Designing a minibinder against a phosphoglycerate mutase

The target is phosphoglycerate mutase from the Parcubacteria group: MKIELIKNLVIVRHGLCTDFDEKGHFLQEPALNLEGTERVRKLAELLVSFIGTKIPFILSSSALRARQSAEIIAQRFGTTFDASDFLWTGSGGKVLGLDEHFEAALKVVESAESQVETLVLVAHQECVQWFPEFWGKKIGAGRNWANSEISCATAWFIDCVAKTMKHIKPS

The starting binder is: SKKRYYIEMHFDGLYVIILFVIEGDDVTVASINVATPENGERINYGDSNSELSKAVIEIIKEAKDDEEILERLKELFKEFFGI

Backbone model:
Amino acid sequence: MKIELIKNLVIVRHGLCTDFDEKGHFLQEPALNLEGTERVRKLAELLVSFIGTKIPFILSSSALRARQSAEIIAQRFGTTFDASDFLWTGSGGKVLGLDEHFEAALKVVESAESQVETLVLVAHQECVQWFPEFWGKKIGAGRNWANSEISCATAWFIDCVAKTMKHIKPS
Amino acid sequence: SKKRYYIEMHFDGLYVIILFVIEGDDVTVASINVATPENGERINYGDSNSELSKAVIEIIKEAKDDEEILERLKELFKEFFGI
Repeated sequence: MKIELIKNLVIVRHGLCTDFDEKGHFLQEPALNLEGTERVRKLAELLVSFIGTKIPFILSSSALRARQSAEIIAQRFGTTFDASDFLWTGSGGKVLGLDEHFEAALKVVESAESQVETLVLVAHQECVQWFPEFWGKKIGAGRNWANSEISCATAWFIDCVAKTMKHIKPS
Repeated sequence: SKKRYYIEMHFDGLYVIILFVIEGDDVTVASINVATPENGERINYGDSNSELSKAVIEIIKEAKDDEEILERLKELFKEFFGI
């Protein structure tokens, strides 16, 4: 698909999970907890008001918590999602250049045959924090798009035509 | 010119995520998020001005390669958390 024709970009931070089990053991692949699942459902309902009923292209991090979040959103829009390691930088003990990962994720989107108006990325703190500035530069938006954290199960909504950005959170 | 980096480490009961930027000779820390079994959630311990962030920046600037960065960071966080 041609990314220059995308009208809406939604960047979702996956739903809430816990990094350690009840015994204090680290979970490499934590699943969404009950609250996380419910909050992502509420987010999916709210997204309909921003992007309508047109089918988005959904690209998720390959992490379980992100894939579970993407599945909930995809079901609400009557579609599926794709997973990519280029939206997940976790796997223990690496210094990773994020700009290359963001470019690689966009190439996955470009390789898709269908053209859509809305791209949904379901990912992690680093994507939420810095992908907006990366994207804004590509579409000629201002240099000062937010580079801050947002809560799990919330999203940045970017109107690529108006070149505006809004934090979407369920009430 | 501006390059964005991510470090993720899990060791000795700590889950550490560091976001930093290199622009020319300048290194800045955007965040240092740490999770432990006790806090149940990630806590941000860093910005560009904290003593922990300054130590992280010095390691990034002085280390010869990524393996040295990761080893020195692990020792730093063990000391910081008293492990």

All structures and binding outcomes here are in silico predictions, based on a model's assessment of the interface rather than on measurement.

1. How does G13A/P37F/G40W/R42E compare with the starting binder, our reference? It underperforms in silico and is set aside. Binder R42 forms a salt bridge with target D19, despite lying near the target's positive R13 and R65, whereas E42 pairs with R13 instead. F37 keeps the proline's contacts with target F20 and G24 and adds E22, W40 finds no lasting partner, and A13 only grazes the target, as glycine did. Binder K2 also loses its salt bridge to target E133. No single substitution can be blamed.

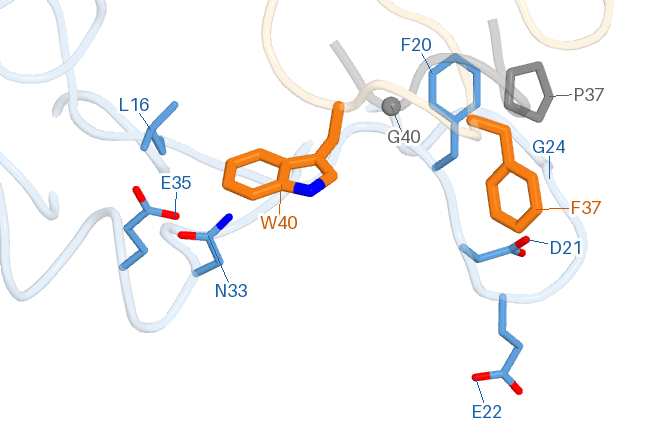
P37F and G40W near target F20, E22 and G24, with old side chains in gray, new ones in orange and target residues in blue. Each close-up shows one of several predicted models, with close polar atoms joined by dashes; the text counts only contacts that most of the models share.

2. What does F20Y/I83V do? Computed binding is about the same, and the reference stays. In the binder's second strand, F20 rests against target V95, while the more polar tyrosine only brushes V95 and W130. Position 83 is away from the interface with either side chain. Full contact between position 20 and V95 seems dispensable here.

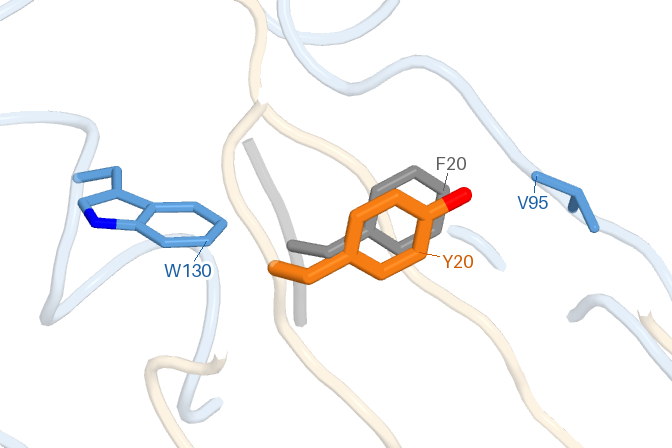
F20Y beside target V95 and W130.

3. How does K3V/E8Q/Y15R/T36W fare? It comes out far behind in the prediction and is dropped. Binder Y15 lies against target D19, F20 and F26; arginine keeps F26 and forms a salt bridge with D19, but gives up F20. Q8 retains the backbone hydrogen bond to target G93 and adds contacts with G90 and G92. Positions 3 and 36 make little contact before or after, while binder R4 loses a hydrogen bond to target D99. Removing an aromatic ring from an aromatic patch is a plausible cost, though untested alone.

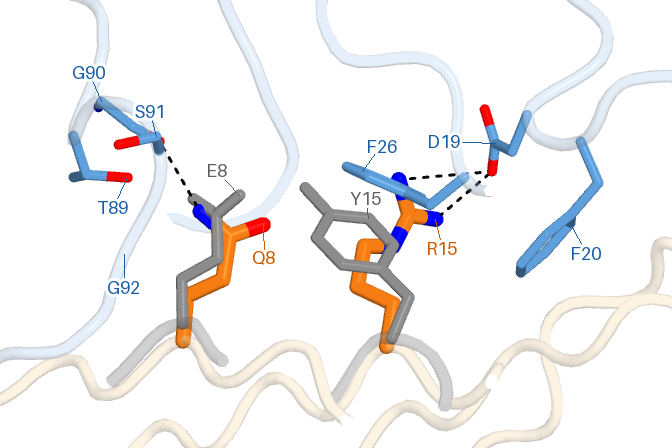
E8Q and Y15R with target D19, F20, F26 and the loop from T89 to G92.

4. What happens with V21S? The prediction hardly moves, so the reference is unchanged. Valine in the binder's second strand leans on target W130, and the small, polar serine scarcely reaches it. Binder A30 picks up a contact with target Q129. Since binder R4, L19 and A30 also meet W130 in the reference, position 21 may be partly redundant.

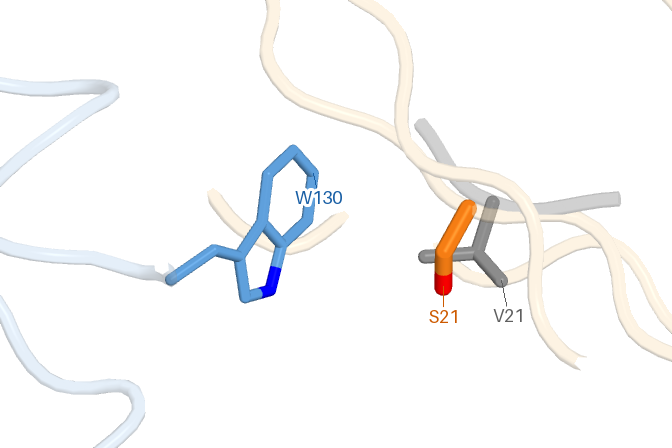
V21S next to target W130.

5. What is the effect of A30L? Computed binding goes down, and alanine is kept. Both side chains, on the binder's third strand, touch target W130, so the larger one gains no new partner. Elsewhere, binder Y15 loses contact with target F20. Leucine may be too bulky here and shift the sheet on the target.

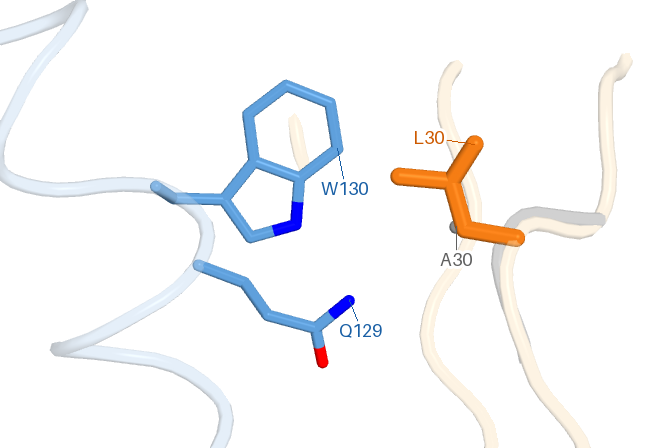
A30L beside target Q129 and W130.

6. Where does F20T/L70V stand against the reference? It falls behind in the prediction and is not kept. T20 loses the phenylalanine's contact with target V95 and merely skims W130. In the binder's second helix, L70 covers target G93, K94 and V95, but the shorter valine reaches only K94. Binder R4 also loses its hydrogen bond to target D99. Both substitutions remove nonpolar surface, and this trial cannot separate their effects.

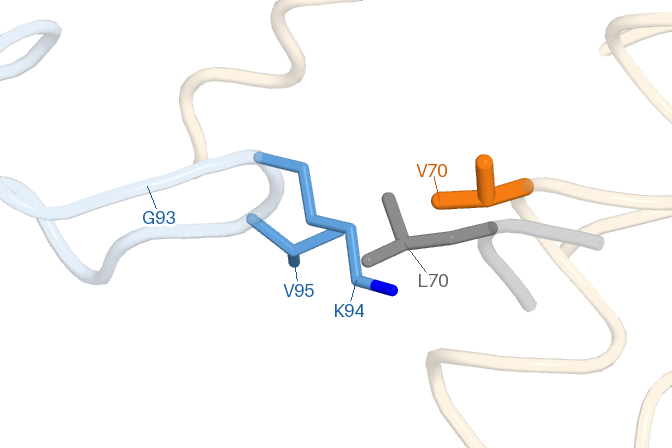
L70V facing target G93, K94 and V95.

7. What does E8D/F20L change? It finishes level with the reference, which stays. Binder E8, in the first strand, makes a backbone hydrogen bond with target G93. The shorter aspartate keeps it and bonds to the target backbone from S91 through K94, as suits a carboxylate beside a glycine-rich loop. L20, meanwhile, loses contact with target V95. The effects may cancel, or both may be small.

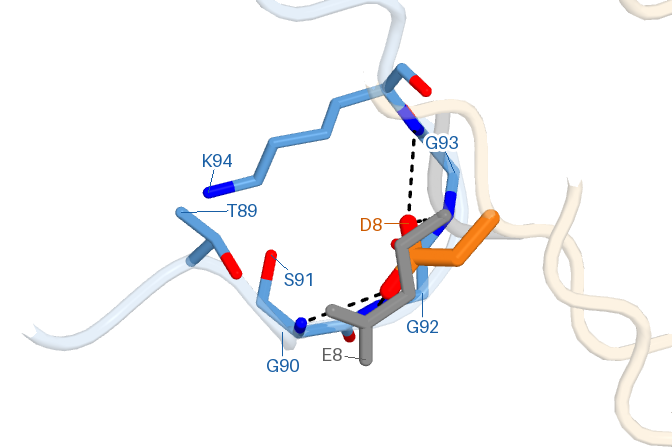
E8D against the target loop from T89 to K94.

8. How does R4K/F20M perform? The pair underperforms in silico and is discarded. Binder R4 touches target L98 and W130 and forms salt bridges with both D99 and E133. Lysine keeps the nonpolar contacts, the backbone bond to L98 and the E133 bridge, but loses D99 and lies near the target's positive K137. M20 makes no persistent contact, and binder K2 lets go of E133. Arginine's broad guanidinium group may span the acidic residues better, although M20 could share the blame.

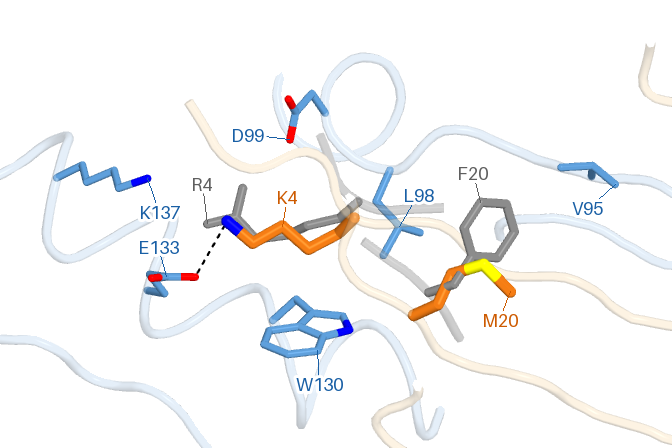
R4K and F20M with target V95, L98, D99, W130, E133 and K137.

9. What follows from K2I/Y6I? Computed binding goes up, and this design becomes the reference. In the binder's first strand, Y6 touches target T89, L98 and E126. Isoleucine gives up T89 but adds side-chain packing with L96, keeping its backbone bond to that residue. I2 abandons the salt bridge with target E133 and only grazes D99. A branched, strand-favoring side chain against the target's leucines is a likely explanation, though neither substitution is tested alone.

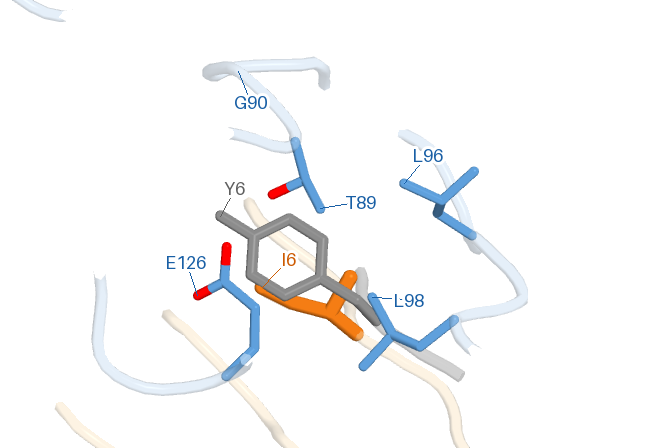
Y6I among target T89, L96, L98 and E126.

10. What about I7L/N33R/R42T/N44K? This set comes out behind in the prediction, leaving the reference in place. L7 touches target V95 as isoleucine did. R33 keeps the hydrogen bond to target Q125 and gains a salt bridge with E149, but brings positive charge near R13. T42 forfeits the salt bridge to target D19, and K44 replaces a hydrogen bond to E149 with simple contact. Binder I6 also loses its packing with target L96. The cost could lie in any of these changes.

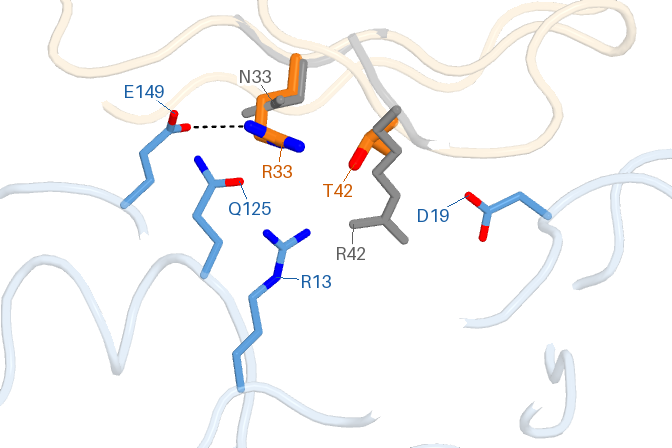
N33R and R42T with target R13, D19, Q125 and E149.

11. What does G40P do alone? Computed binding is essentially unchanged, and the substitution is not adopted. In this binder loop, glycine only brushes target C17 and T18. Proline settles against target T18 and F20 and forms a backbone hydrogen bond with D19, while binder A35 also reaches target F20. The contacts do not explain why this closer fit brings no gain.

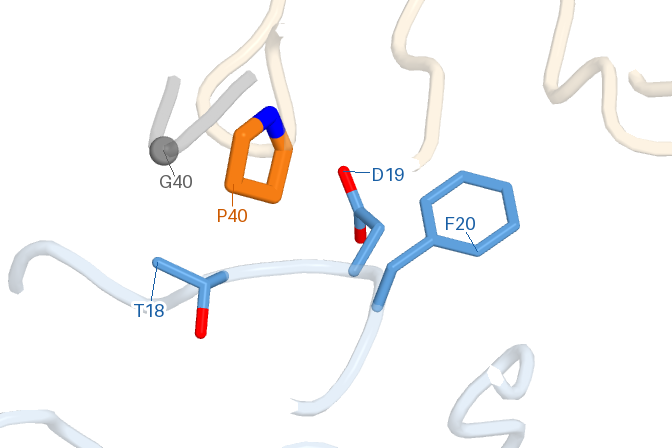
G40P near target T18, D19 and F20, with the old binder laid onto the new pose.

12. How does L70V fare by itself? It outperforms the reference in silico and replaces it. Leucine here touches target K94 and V95, and valine only K94, but binder E8 gains hydrogen bonds with target S91. A smaller side chain may let this target loop settle against the binder's first strand. The result also casts suspicion on F20T in trial 6, although the background differs.

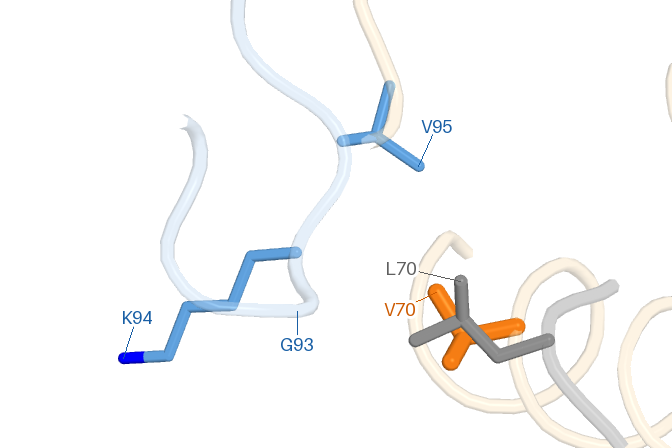
L70V beside target G93, K94 and V95.

13. What comes of N33D/G40P/E41V/S53G? The design comes out ahead in the prediction and is the new reference. D33 preserves the hydrogen bond to target Q125, and P40 makes the same contacts as in trial 11. V41 meets target T18, where glutamate had no stable partner, and binder R42 lies closer against target D19. Position 53 stays clear of the target. A better-seated loop may help, but G40P alone made no difference earlier, so the credit cannot be assigned.

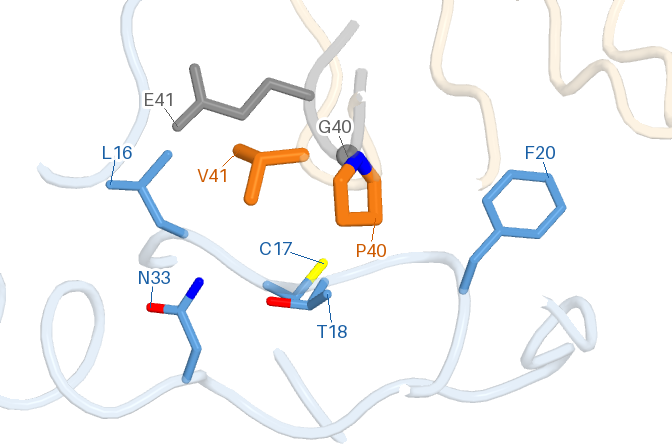
G40P and E41V near target C17, T18 and F20.

14. What is the result of F20L/T36L? Computed binding drops, and both are rejected. In this reference, binder F20 only brushes target V95 and W130, and leucine retains just the light touch on W130. Position 36 skims the target's own F20 with either side chain. Binder R42 loses its close packing with target D19. These small shifts do not clearly explain the decline.

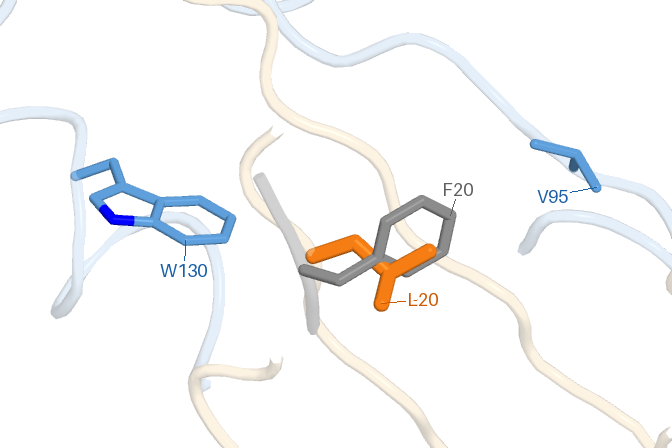
F20L near target V95 and W130.

15. How does I7T/V21I/P40S/D66K compare? It underperforms by a wide margin in silico, so the reference holds. T7 still touches target V95 and adds a hydrogen bond to the K94 backbone. I21 and K66 keep their predecessors' contacts with target W130 and V95, respectively. S40 loses the proline's backbone bond to target D19 and its fit against T18 and F20. Binder V41 also leaves target T18, and binder I6 trades packing with target L96 for T89. A looser loop and a more polar first strand could both contribute.

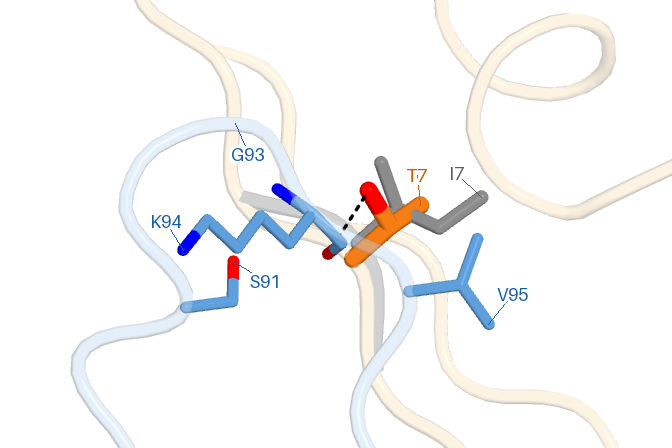
I7T with target G93, K94 and V95.

16. What does K3I/I6V do? It trails the reference in the prediction and is not carried forward. V6 keeps its contacts with target L96 and L98 but no longer reaches E126, which both tyrosine and isoleucine touched. I3 loses the lysine's faint contact with target D99, and binder R4 loses its salt bridge to that residue. Valine may be too short, though K3I could matter too.

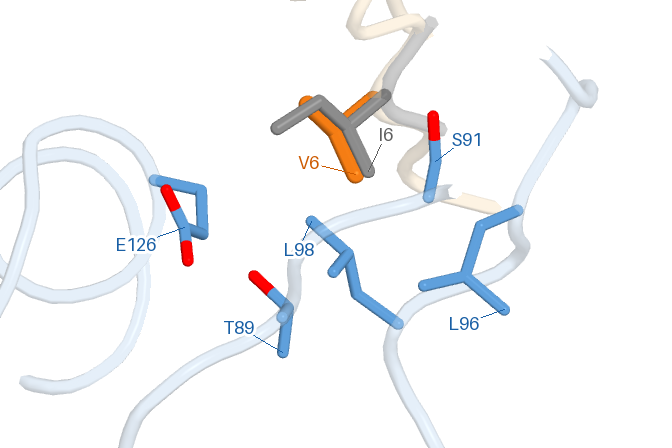
I6V among target L96, L98 and E126.

17. What happens with V41A? The two designs perform about equally in silico, and valine stays. V41 in the binder loop rests on target T18, whereas alanine only grazes C17 and T18. That packing therefore seems to contribute little, and probably does not account for the gain in trial 13.

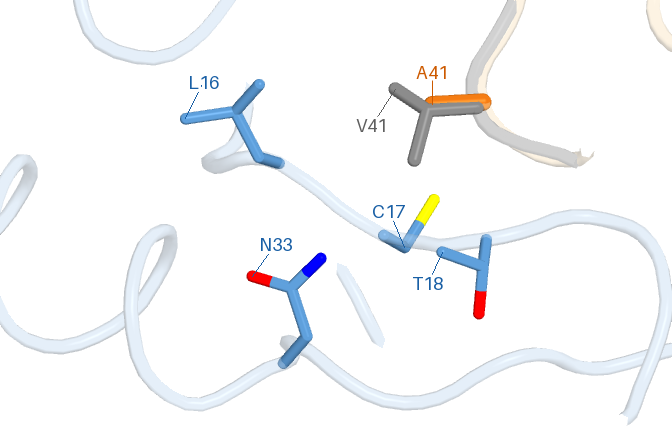
V41A near target C17 and T18.

The best design overall comes from trial 13, carries K2I/Y6I/N33D/G40P/E41V/S53G/L70V, and far outperforms the start in silico, with a confidently predicted interface: SIKRYIIEMHFDGLYVIILFVIEGDDVTVASIDVATPENPVRINYGDSNSELGKAVIEIIKEAKDDEEIVERLKELFKEFFGI

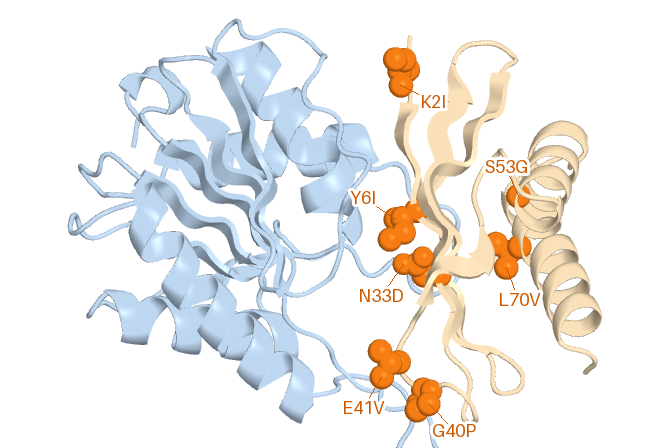
The final complex, with the target in pale blue, the binder in pale orange and side chains that differ from the start as orange spheres.

What does this target want from a binder? The predictions favor a first strand that pairs with the target backbone at G93, L96 and L98. Along it, they favor arginine at binder position 4 to span target D99 and E133, isoleucine at 6 to reach L96, L98 and E126, a nonpolar residue at 7 against V95, and an acidic one at 8 beside the S91 loop. Valine at 70 is preferred to leucine, the only gain traced to a single substitution.

Elsewhere, the favored design sets binder L19 against target W130, D33 against Q125, Y15 and P40 around target F20, and R42 against D19, though their individual contributions are unproven. Positions 21 and 41 tolerate smaller side chains. The predictions argue against bulk at position 30 and, less firmly because those substitutions came in groups, against shortening position 4 or 6 or replacing Y15, P40 or R42. Extra contacts alone do not guarantee better computed binding.